# Exploring a minibinder against a MarR family protein

The target is a MarR family protein from Alkalibacterium.

Target sequence: MDRTNLLLNGHYLRKLHDKYIQVVCEKFDMPKIEIDILLFLHYNPTLDTAKDMVKYRFFSKSHISKALDHLQENGYVSTQREENDRRKAHLTIRSEAHPIIEEAINRQEMLKKKLSENFTDYEKKLINELIDKFMLNVQKALEESEESEMK

Starting binder: MSSSKFSSEKKVELFQAVIDLAEKIEKENGSKGLTTKEVIALAAIIASLSDDNNLMHFAVVKQGQQ

Co-folded model of the target and the binder:
Amino acid sequence: MDRTNLLLNGHYLRKLHDKYIQVVCEKFDMPKIEIDILLFLHYNPTLDTAKDMVKYRFFSKSHISKALDHLQENGYVSTQREENDRRKAHLTIRSEAHPIIEEAINRQEMLKKKLSENFTDYEKKLINELIDKFMLNVQKALEESEESEMK
Amino acid sequence: MSSSKFSSEKKVELFQAVIDLAEKIEKENGSKGLTTKEVIALAAIIASLSDDNNLMHFAVVKQGQQ
Repeated sequence: MDRTNLLLNGHYLRKLHDKYIQVVCEKFDMPKIEIDILLFLHYNPTLDTAKDMVKYRFFSKSHISKALDHLQENGYVSTQREENDRRKAHLTIRSEAHPIIEEAINRQEMLKKKLSENFTDYEKKLINELIDKFMLNVQKALEESEESEMK
Repeated sequence: MSSSKFSSEKKVELFQAVIDLAEKIEKENGSKGLTTKEVIALAAIIASLSDDNNLMHFAVVKQGQQ
């Protein structure tokens, strides 16, 4: 694969995604980071702390803190601190945020349909099967690396 | 080779692990392969081809942090 085309195509994909999500930003008068946080919590119900968001380098620490304050202030997200670690707060999506998330998911589905509009059903199935095979090999390689580190 | 499906969260975890490995290799200054930025771009392209909205969202947002 031409590495120049790799970065360029990734950049165009990012810009296209941002354009599709911008519709949600305008409809609900919200910055993109708040919509991205809501989508993260929606898709990853077991990764429900600010630490999880930072771990996956989803957002800068300072931008996360401000965005979470606004989401809580507007009643879209609530926090529940653990008794045994007050620094660990679990975030829960409130029902008031459901219309925002639903619109964001609809925009994501529209983008996916656009990107795959000339694919056959067989091709779509094959692509997802190949991704699963790739992920299996990644998992195996990580397990092998961990075993080597114990030497 | 059995065909098994990973959960959406597991796919994100594995993609992040690949990115972390690329970053470690790049910092060690011995890498002749792809840079971390290139690995993230590749991950975003691959993820956008999947039917998994979470994976696509993760990879595209991650790329925006570069």

All structures and binding effects described here come from computation, not from experiment.

## 1. E13K and I45F

The starting binder is the first template, the design a candidate must beat. Its Glu13 grazes target Tyr56, and its Ile45 rests against target Asn9 and Gly10. What do E13K and I45F do?

Together they are predicted to be harmless, and the template stays. Lys13 lies against target Leu47 and Tyr56, perhaps offsetting Phe45's lack of a steady partner.

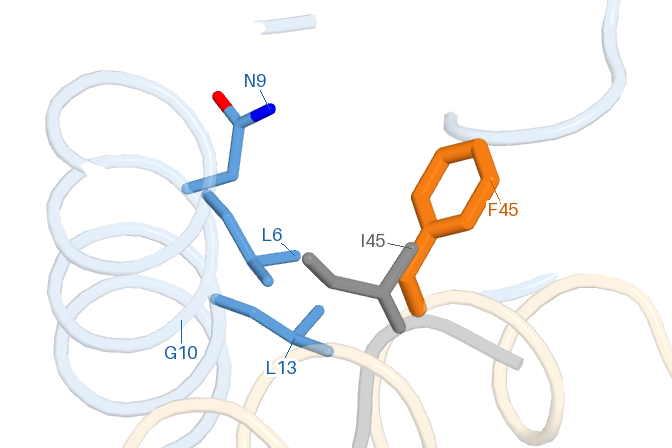
I45F near target Asn9 and Gly10, with the old side chain gray, the new one orange and target residues blue. Only one of the repeated predictions is pictured each time, with dashes for its possible hydrogen bonds; the text follows the consensus of the predictions, so the two can differ.

## 2. E9Q and Q63E

Binder Glu9 touches target Asn44 and hydrogen-bonds to Thr46, while binder Gln63 bonds to the backbone of target Gly10. Does exchanging acid and amide through E9Q and Q63E matter?

The prediction is a harmless exchange, which is not adopted. Gln9 still bonds to target Thr46 and Glu63 bonds to the target's His11 backbone, so similar interactions seem to replace the old ones.

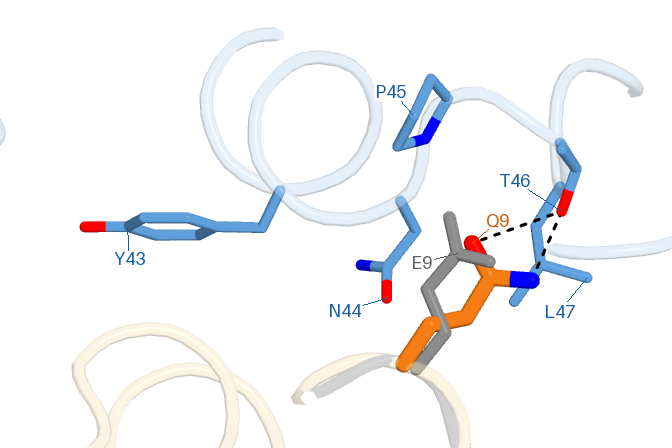
E9Q beside target Asn44, Thr46 and Leu47.

## 3. T35S and V61T

Binder Thr35, in a loop, brushes target Arg3, and binder Val61 sits against target Phe58 and Phe59. How do T35S and V61T fare?

They are predicted to make little difference, leaving the template unchanged. Ser35 remains peripheral. Thr61 keeps only target Phe58, but its valine-like shape may suffice.

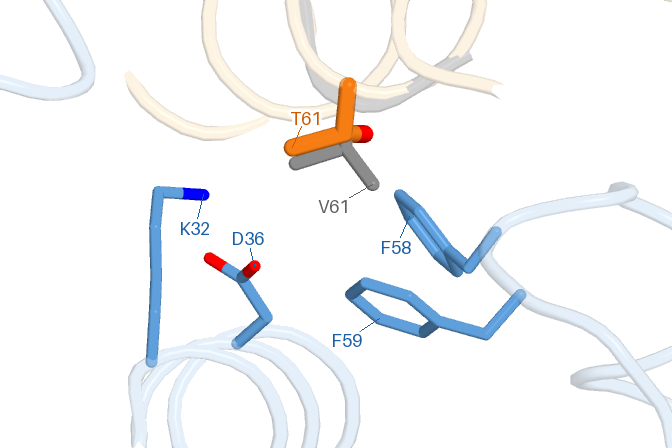
V61T near target Phe58 and Phe59.

## 4. G33L and A41Y

Binder Gly33 bonds through its backbone to target Arg3, and Ala41, in the binder's second helix, meets target Leu6 and Leu7. What happens when G33L and A41Y enlarge both?

The candidate is set aside, as the mutations are predicted to be harmful. Leu33 keeps the bond, while Tyr41 touches target Leu7, Gly10 and His11. Binder Gln63 stops resting on Gly10, suggesting crowding, though losing glycine's flexibility could also matter.

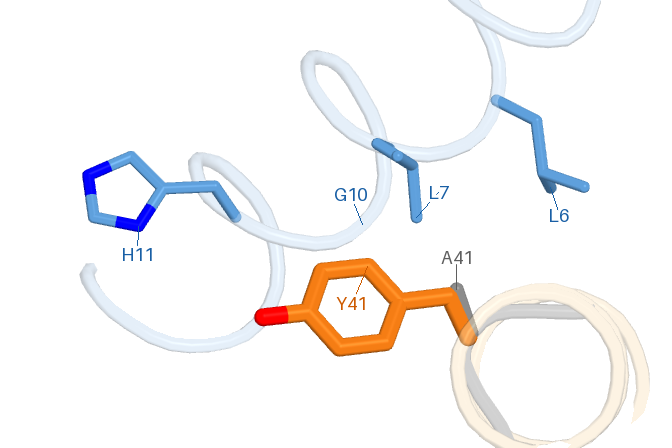
A41Y among target Leu6, Leu7, Gly10 and His11.

## 5. E38L and V61Y

Binder Glu38 forms a salt bridge with target Arg3, and Val61 touches target Phe58 and Phe59. What is the effect of E38L with V61Y?

This pair is predicted to be harmful and is dropped. Tyr61 adds a bond to the target's Phe58 backbone. Leu38 touches target Arg3, Leu6 and Leu7 but cannot pair charges, and binder Gly33 also loses its bond to Arg3. That loosened anchor is a plausible cause.

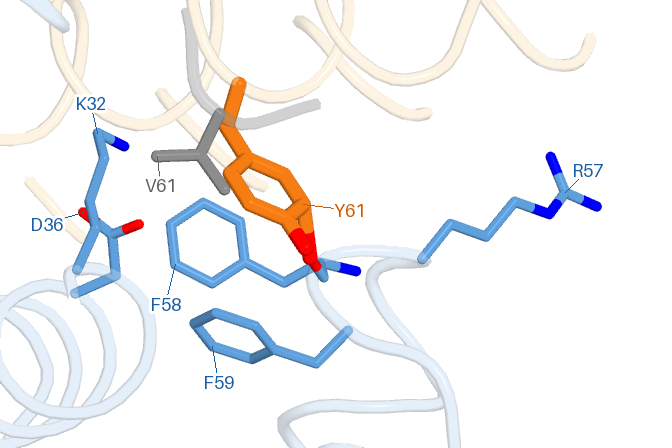
V61Y beside target Phe58 and Phe59.

## 6. E9Q and N53L

Binder Glu9 bonds to target Thr46. Asn53, in the binder's third helix, hydrogen-bonds to target Tyr43, Glu109 and Lys112. How does E9Q combine with N53L?

The combination is predicted to be helpful and becomes the template. Gln9 retains a bond to Thr46. Leu53 nestles against target Tyr43, Gln108, Glu109 and Lys112, whose ring and side-chain carbons can offer a greasy surface despite their polar tips. E9Q appeared earlier without a gain, so leucine is the likelier contributor, though it is never tested alone.

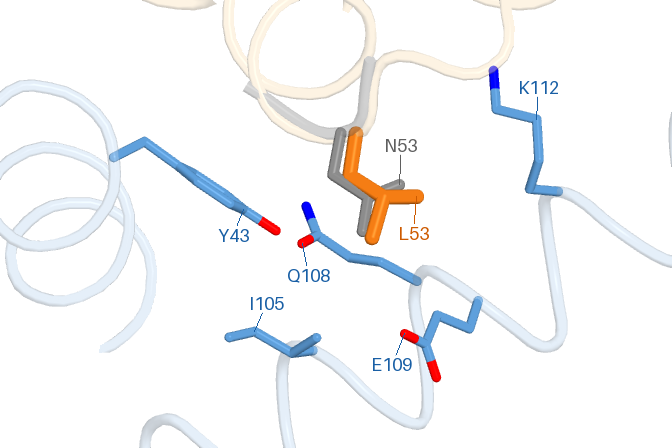
N53L among target Tyr43, Gln108, Glu109 and Lys112.

## 7. K62L and Q63E

Binder Lys62 skims target Lys55 through Phe58, and binder Gln63 lies on target Gly10. What follows from K62L and Q63E?

Both enter the template, since together they are predicted to be helpful. Leu62 leans on target Arg57, which gains a salt bridge with binder Asp20, and Glu63 pairs with target Arg14. Less positive charge probably suits these arginines. Q63E brought neither that bridge nor a gain in candidate 2, so context seems important.

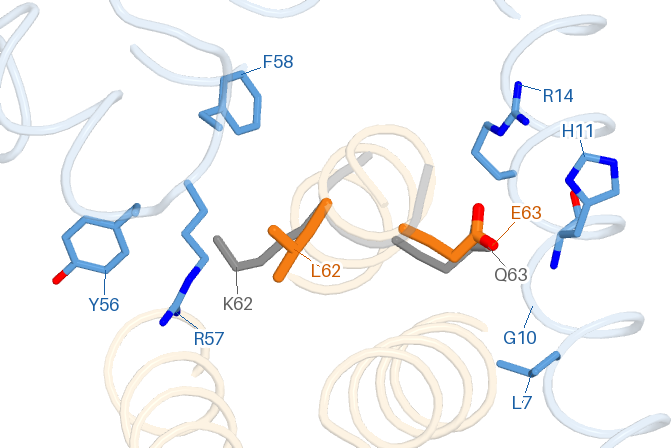
Q63E and K62L near target Gly10, Arg14 and Arg57.

## 8. K5L and E13K

Lys5, in the binder's opening loop, hardly reaches target Asp132, while binder Glu13 now touches target Tyr56. Do K5L and E13K change anything?

They are predicted to be harmless, and neither is kept. Leu5 touches Asp132 and bonds to it through the backbone. Lys13 still meets Tyr56, a contact that seems indifferent to charge.

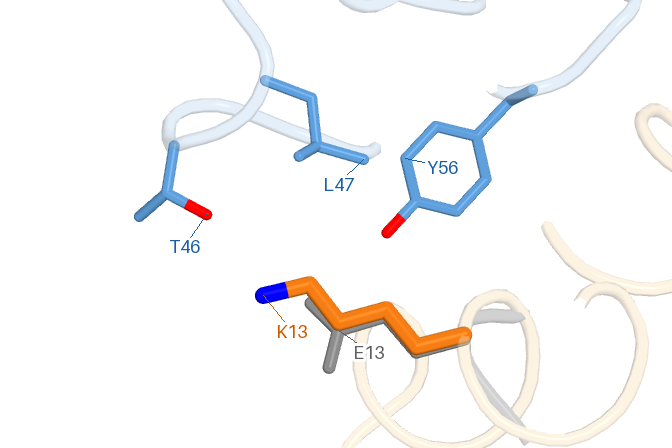
E13K beside target Tyr56.

## 9. Q16W, E23K, K37E and E63D

Binder Gln16 touches target Tyr56, and Lys37 grazes target Leu7. Binder Glu23 and Glu63 form salt bridges with target Arg57 and Arg14, respectively. What do Q16W, E23K, K37E and E63D bring?

The set is predicted to be very harmful and is discarded. Trp16 lies against target Arg57, and Glu37 has no stable partner. Lys23 puts positive charge beside Arg57, while the shorter Asp63 trades its bridge for backbone bonds. Repulsion and lost charge pairs may contribute, as may weakened contact with target Arg3.

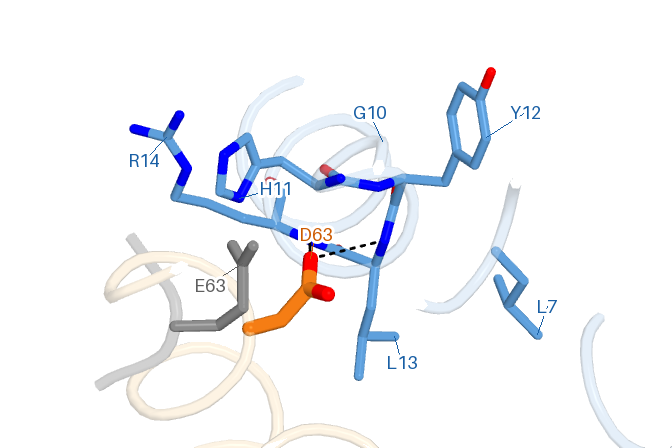
E63D near target His11, Leu13 and Arg14.

## 10. A41S and V60I

Binder Ala41 meets target Leu6 and Leu7, and binder Val60 meets target Leu13 and His17. How are A41S and V60I received?

No appreciable change is predicted, so the template stands. Ser41 keeps both partners, and Ile60 adds target Arg14. Such modest size changes apparently fit.

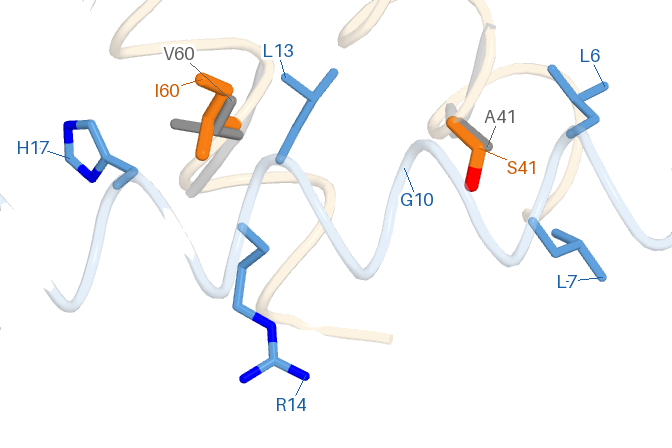
V60I and A41S near target Leu6, Leu7, Leu13, Arg14 and His17.

## 11. K5L and F58Y

Binder Lys5 brushes target Asp132, and binder Phe58 rests on target Tyr56. What comes of K5L with F58Y?

This pairing is predicted to be harmless and is not retained. Leu5 again engages Asp132. Tyr58 preserves the ring contact, and its hydroxyl seems to add little here.

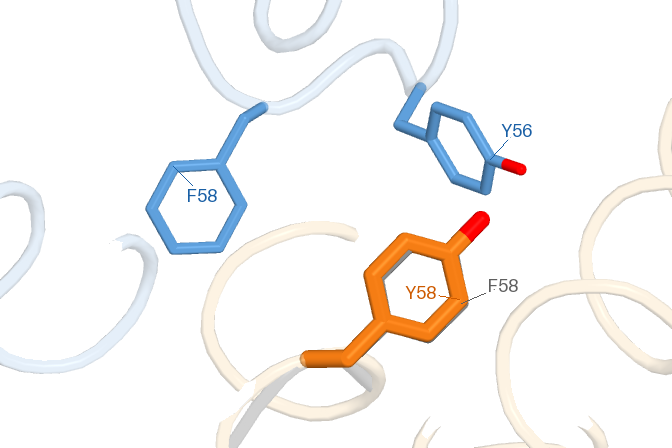
F58Y beside target Tyr56 and Phe58.

## 12. E13I, K37F, D51E and H57V

Binder Glu13 touches target Tyr56, Lys37 skims target Leu7, and Asp51 contacts target Asn128. Binder His57 hydrogen-bonds to target Asp36 and touches Leu39 and Phe58. Where do E13I, K37F, D51E and H57V lead?

A very harmful effect is predicted, and the template remains. The first three positions keep their partners, but Val57 holds only target Phe58. Valine cannot replace histidine's hydrogen bond, making H57V the leading suspect, although binder Glu63 also loses its bridge.

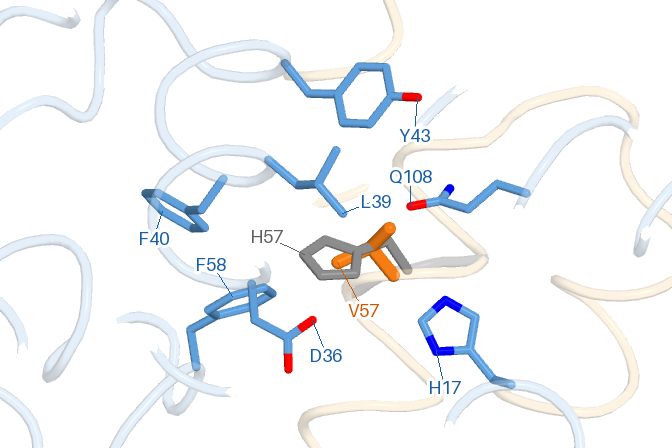
H57V near target Asp36, Leu39 and Phe58.

## 13. S48M and E63L

Binder Ser48 touches target Leu13, and binder Glu63 pairs with target Arg14. What if S48M and E63L make both hydrophobic?

The changes are predicted to be harmful and are left behind. Met48 reaches target Leu111 and Leu115, while Leu63 touches Arg14 without balancing its charge. The lost bridge may matter, or methionine may displace its neighbours, since binder Val60 loses target Leu13.

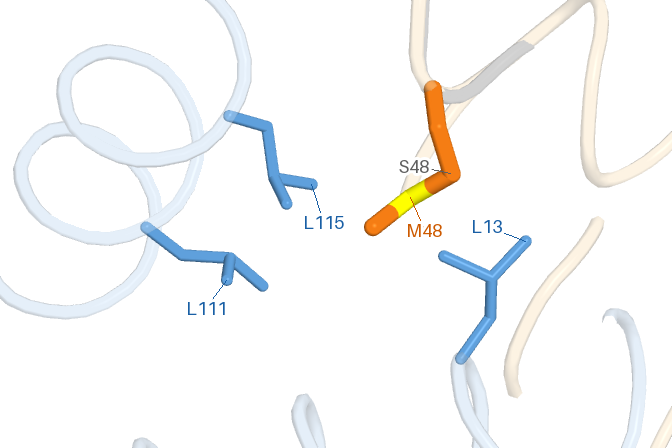
S48M among target Leu13, Leu111 and Leu115.

## 14. F15L, L49I, V61M and L62N

Binder Phe15 contacts target Met135, and Leu49 contacts target Phe119. Binder Val61 meets target Phe58 and Phe59, and Leu62 meets target Arg57. How do F15L, L49I, V61M and L62N play out?

Collectively they are predicted to be harmless, and none carries forward. Leu15 nearly loses Met135, but Ile49 adds target Ile127, Met61 adds target Asp36, and Asn62 bonds to the target's Tyr56 backbone. Binder Glu63's bridge disappears, so it seems dispensable when other contacts compensate.

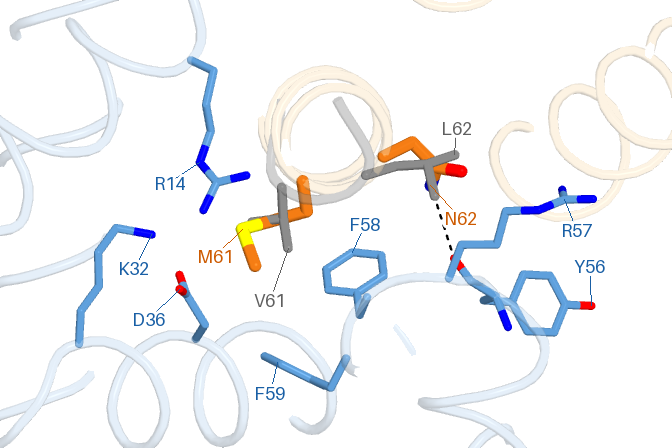
V61M and L62N near target Asp36, Tyr56, Arg57, Phe58 and Phe59.

## 15. K11M, G33W, N54V and G64Q

Binder Lys11 touches target Met135, and Gly64 grazes target Arg14. Binder Gly33 and Asn54 hydrogen-bond to target Arg3 and Asn44, respectively. What results from K11M, G33W, N54V and G64Q?

These mutations are predicted to be very harmful and are rejected. Met11 adds target Ile131 and Gln64 bonds to target Asp36, but Trp33 and Val54 forfeit their hydrogen bonds. Those losses, or the removal of two flexible glycines, could outweigh the gains.

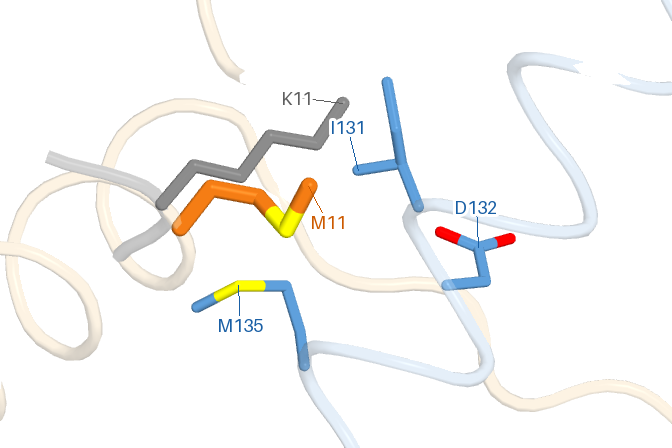
K11M near target Ile131 and Met135.

## 16. A17K, E23I, L42G and F58Y

Binder Ala17 touches target Leu142, and Glu23 pairs with target Arg57. Binder Leu42 meets target Leu6, and Phe58 meets target Tyr56. What do A17K, E23I, L42G and F58Y accomplish?

The group is predicted to be helpful and forms the new template. Lys17 keeps Leu142, Ile23 rests on Arg57, and Gly42 almost releases Leu6. Binder Tyr58 adds a bond to the target's Tyr56 backbone and touches target Phe58. The helices may settle differently, but the contacts do not clearly explain the gain, and F58Y brought none earlier.

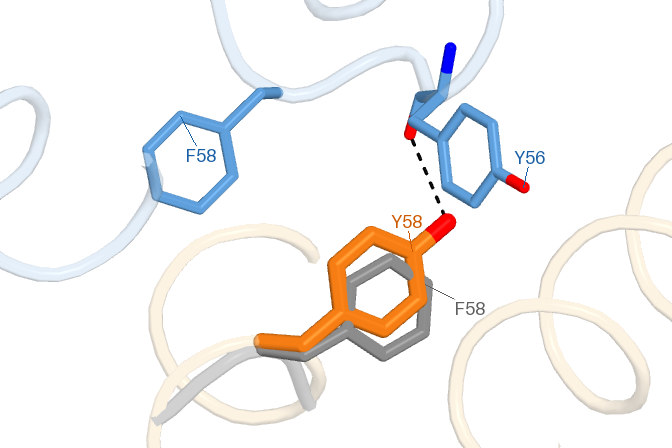
F58Y next to target Tyr56 and Phe58.

## What the predictions favor

The best design carries E9Q, A17K, E23I, L42G, N53L, F58Y, K62L and Q63E. It is predicted to be far better than the start, with a confidently modelled interface.

Final binder: MSSSKFSSQKKVELFQKVIDLAIKIEKENGSKGLTTKEVIAGAAIIASLSDDLNLMHYAVVLEGQQ

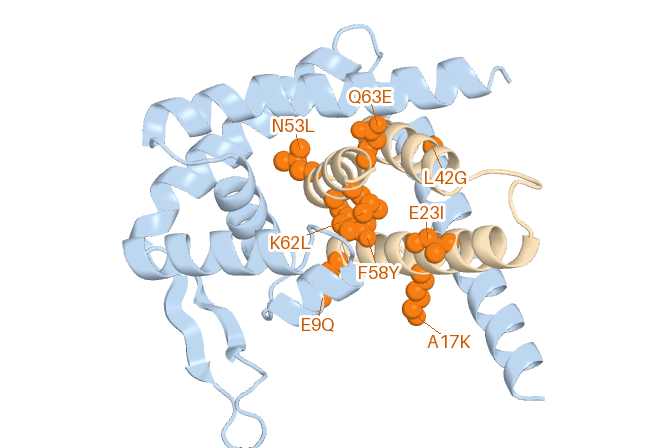
The final complex, with the target pale blue, the binder pale orange and side chains that differ from the start as orange spheres.

Because mutations came in groups, each preference is an inference. The predictions favor leucine at binder position 53, against target Tyr43 and Lys112, and an aromatic ring at binder position 58, against target Tyr56. Binder positions 60 and 61 accept medium-sized, mostly hydrophobic side chains. Binder Phe6 and Leu14, never varied, cover target Met135.

The favored polar anchors pair binder Gly33 and Glu38 with target Arg3, binder Asn54 with target Asn44, and binder His57 with target Asp36. Glutamate at binder position 63 suits target Arg14, though its bridge is not indispensable.

The predictions discourage positive charge at binder positions 23 and 62, near target Arg57, and bulk at binder positions 33, 41 and perhaps 48. They also caution against replacing the polar anchors with hydrophobic side chains, even when new contacts appear.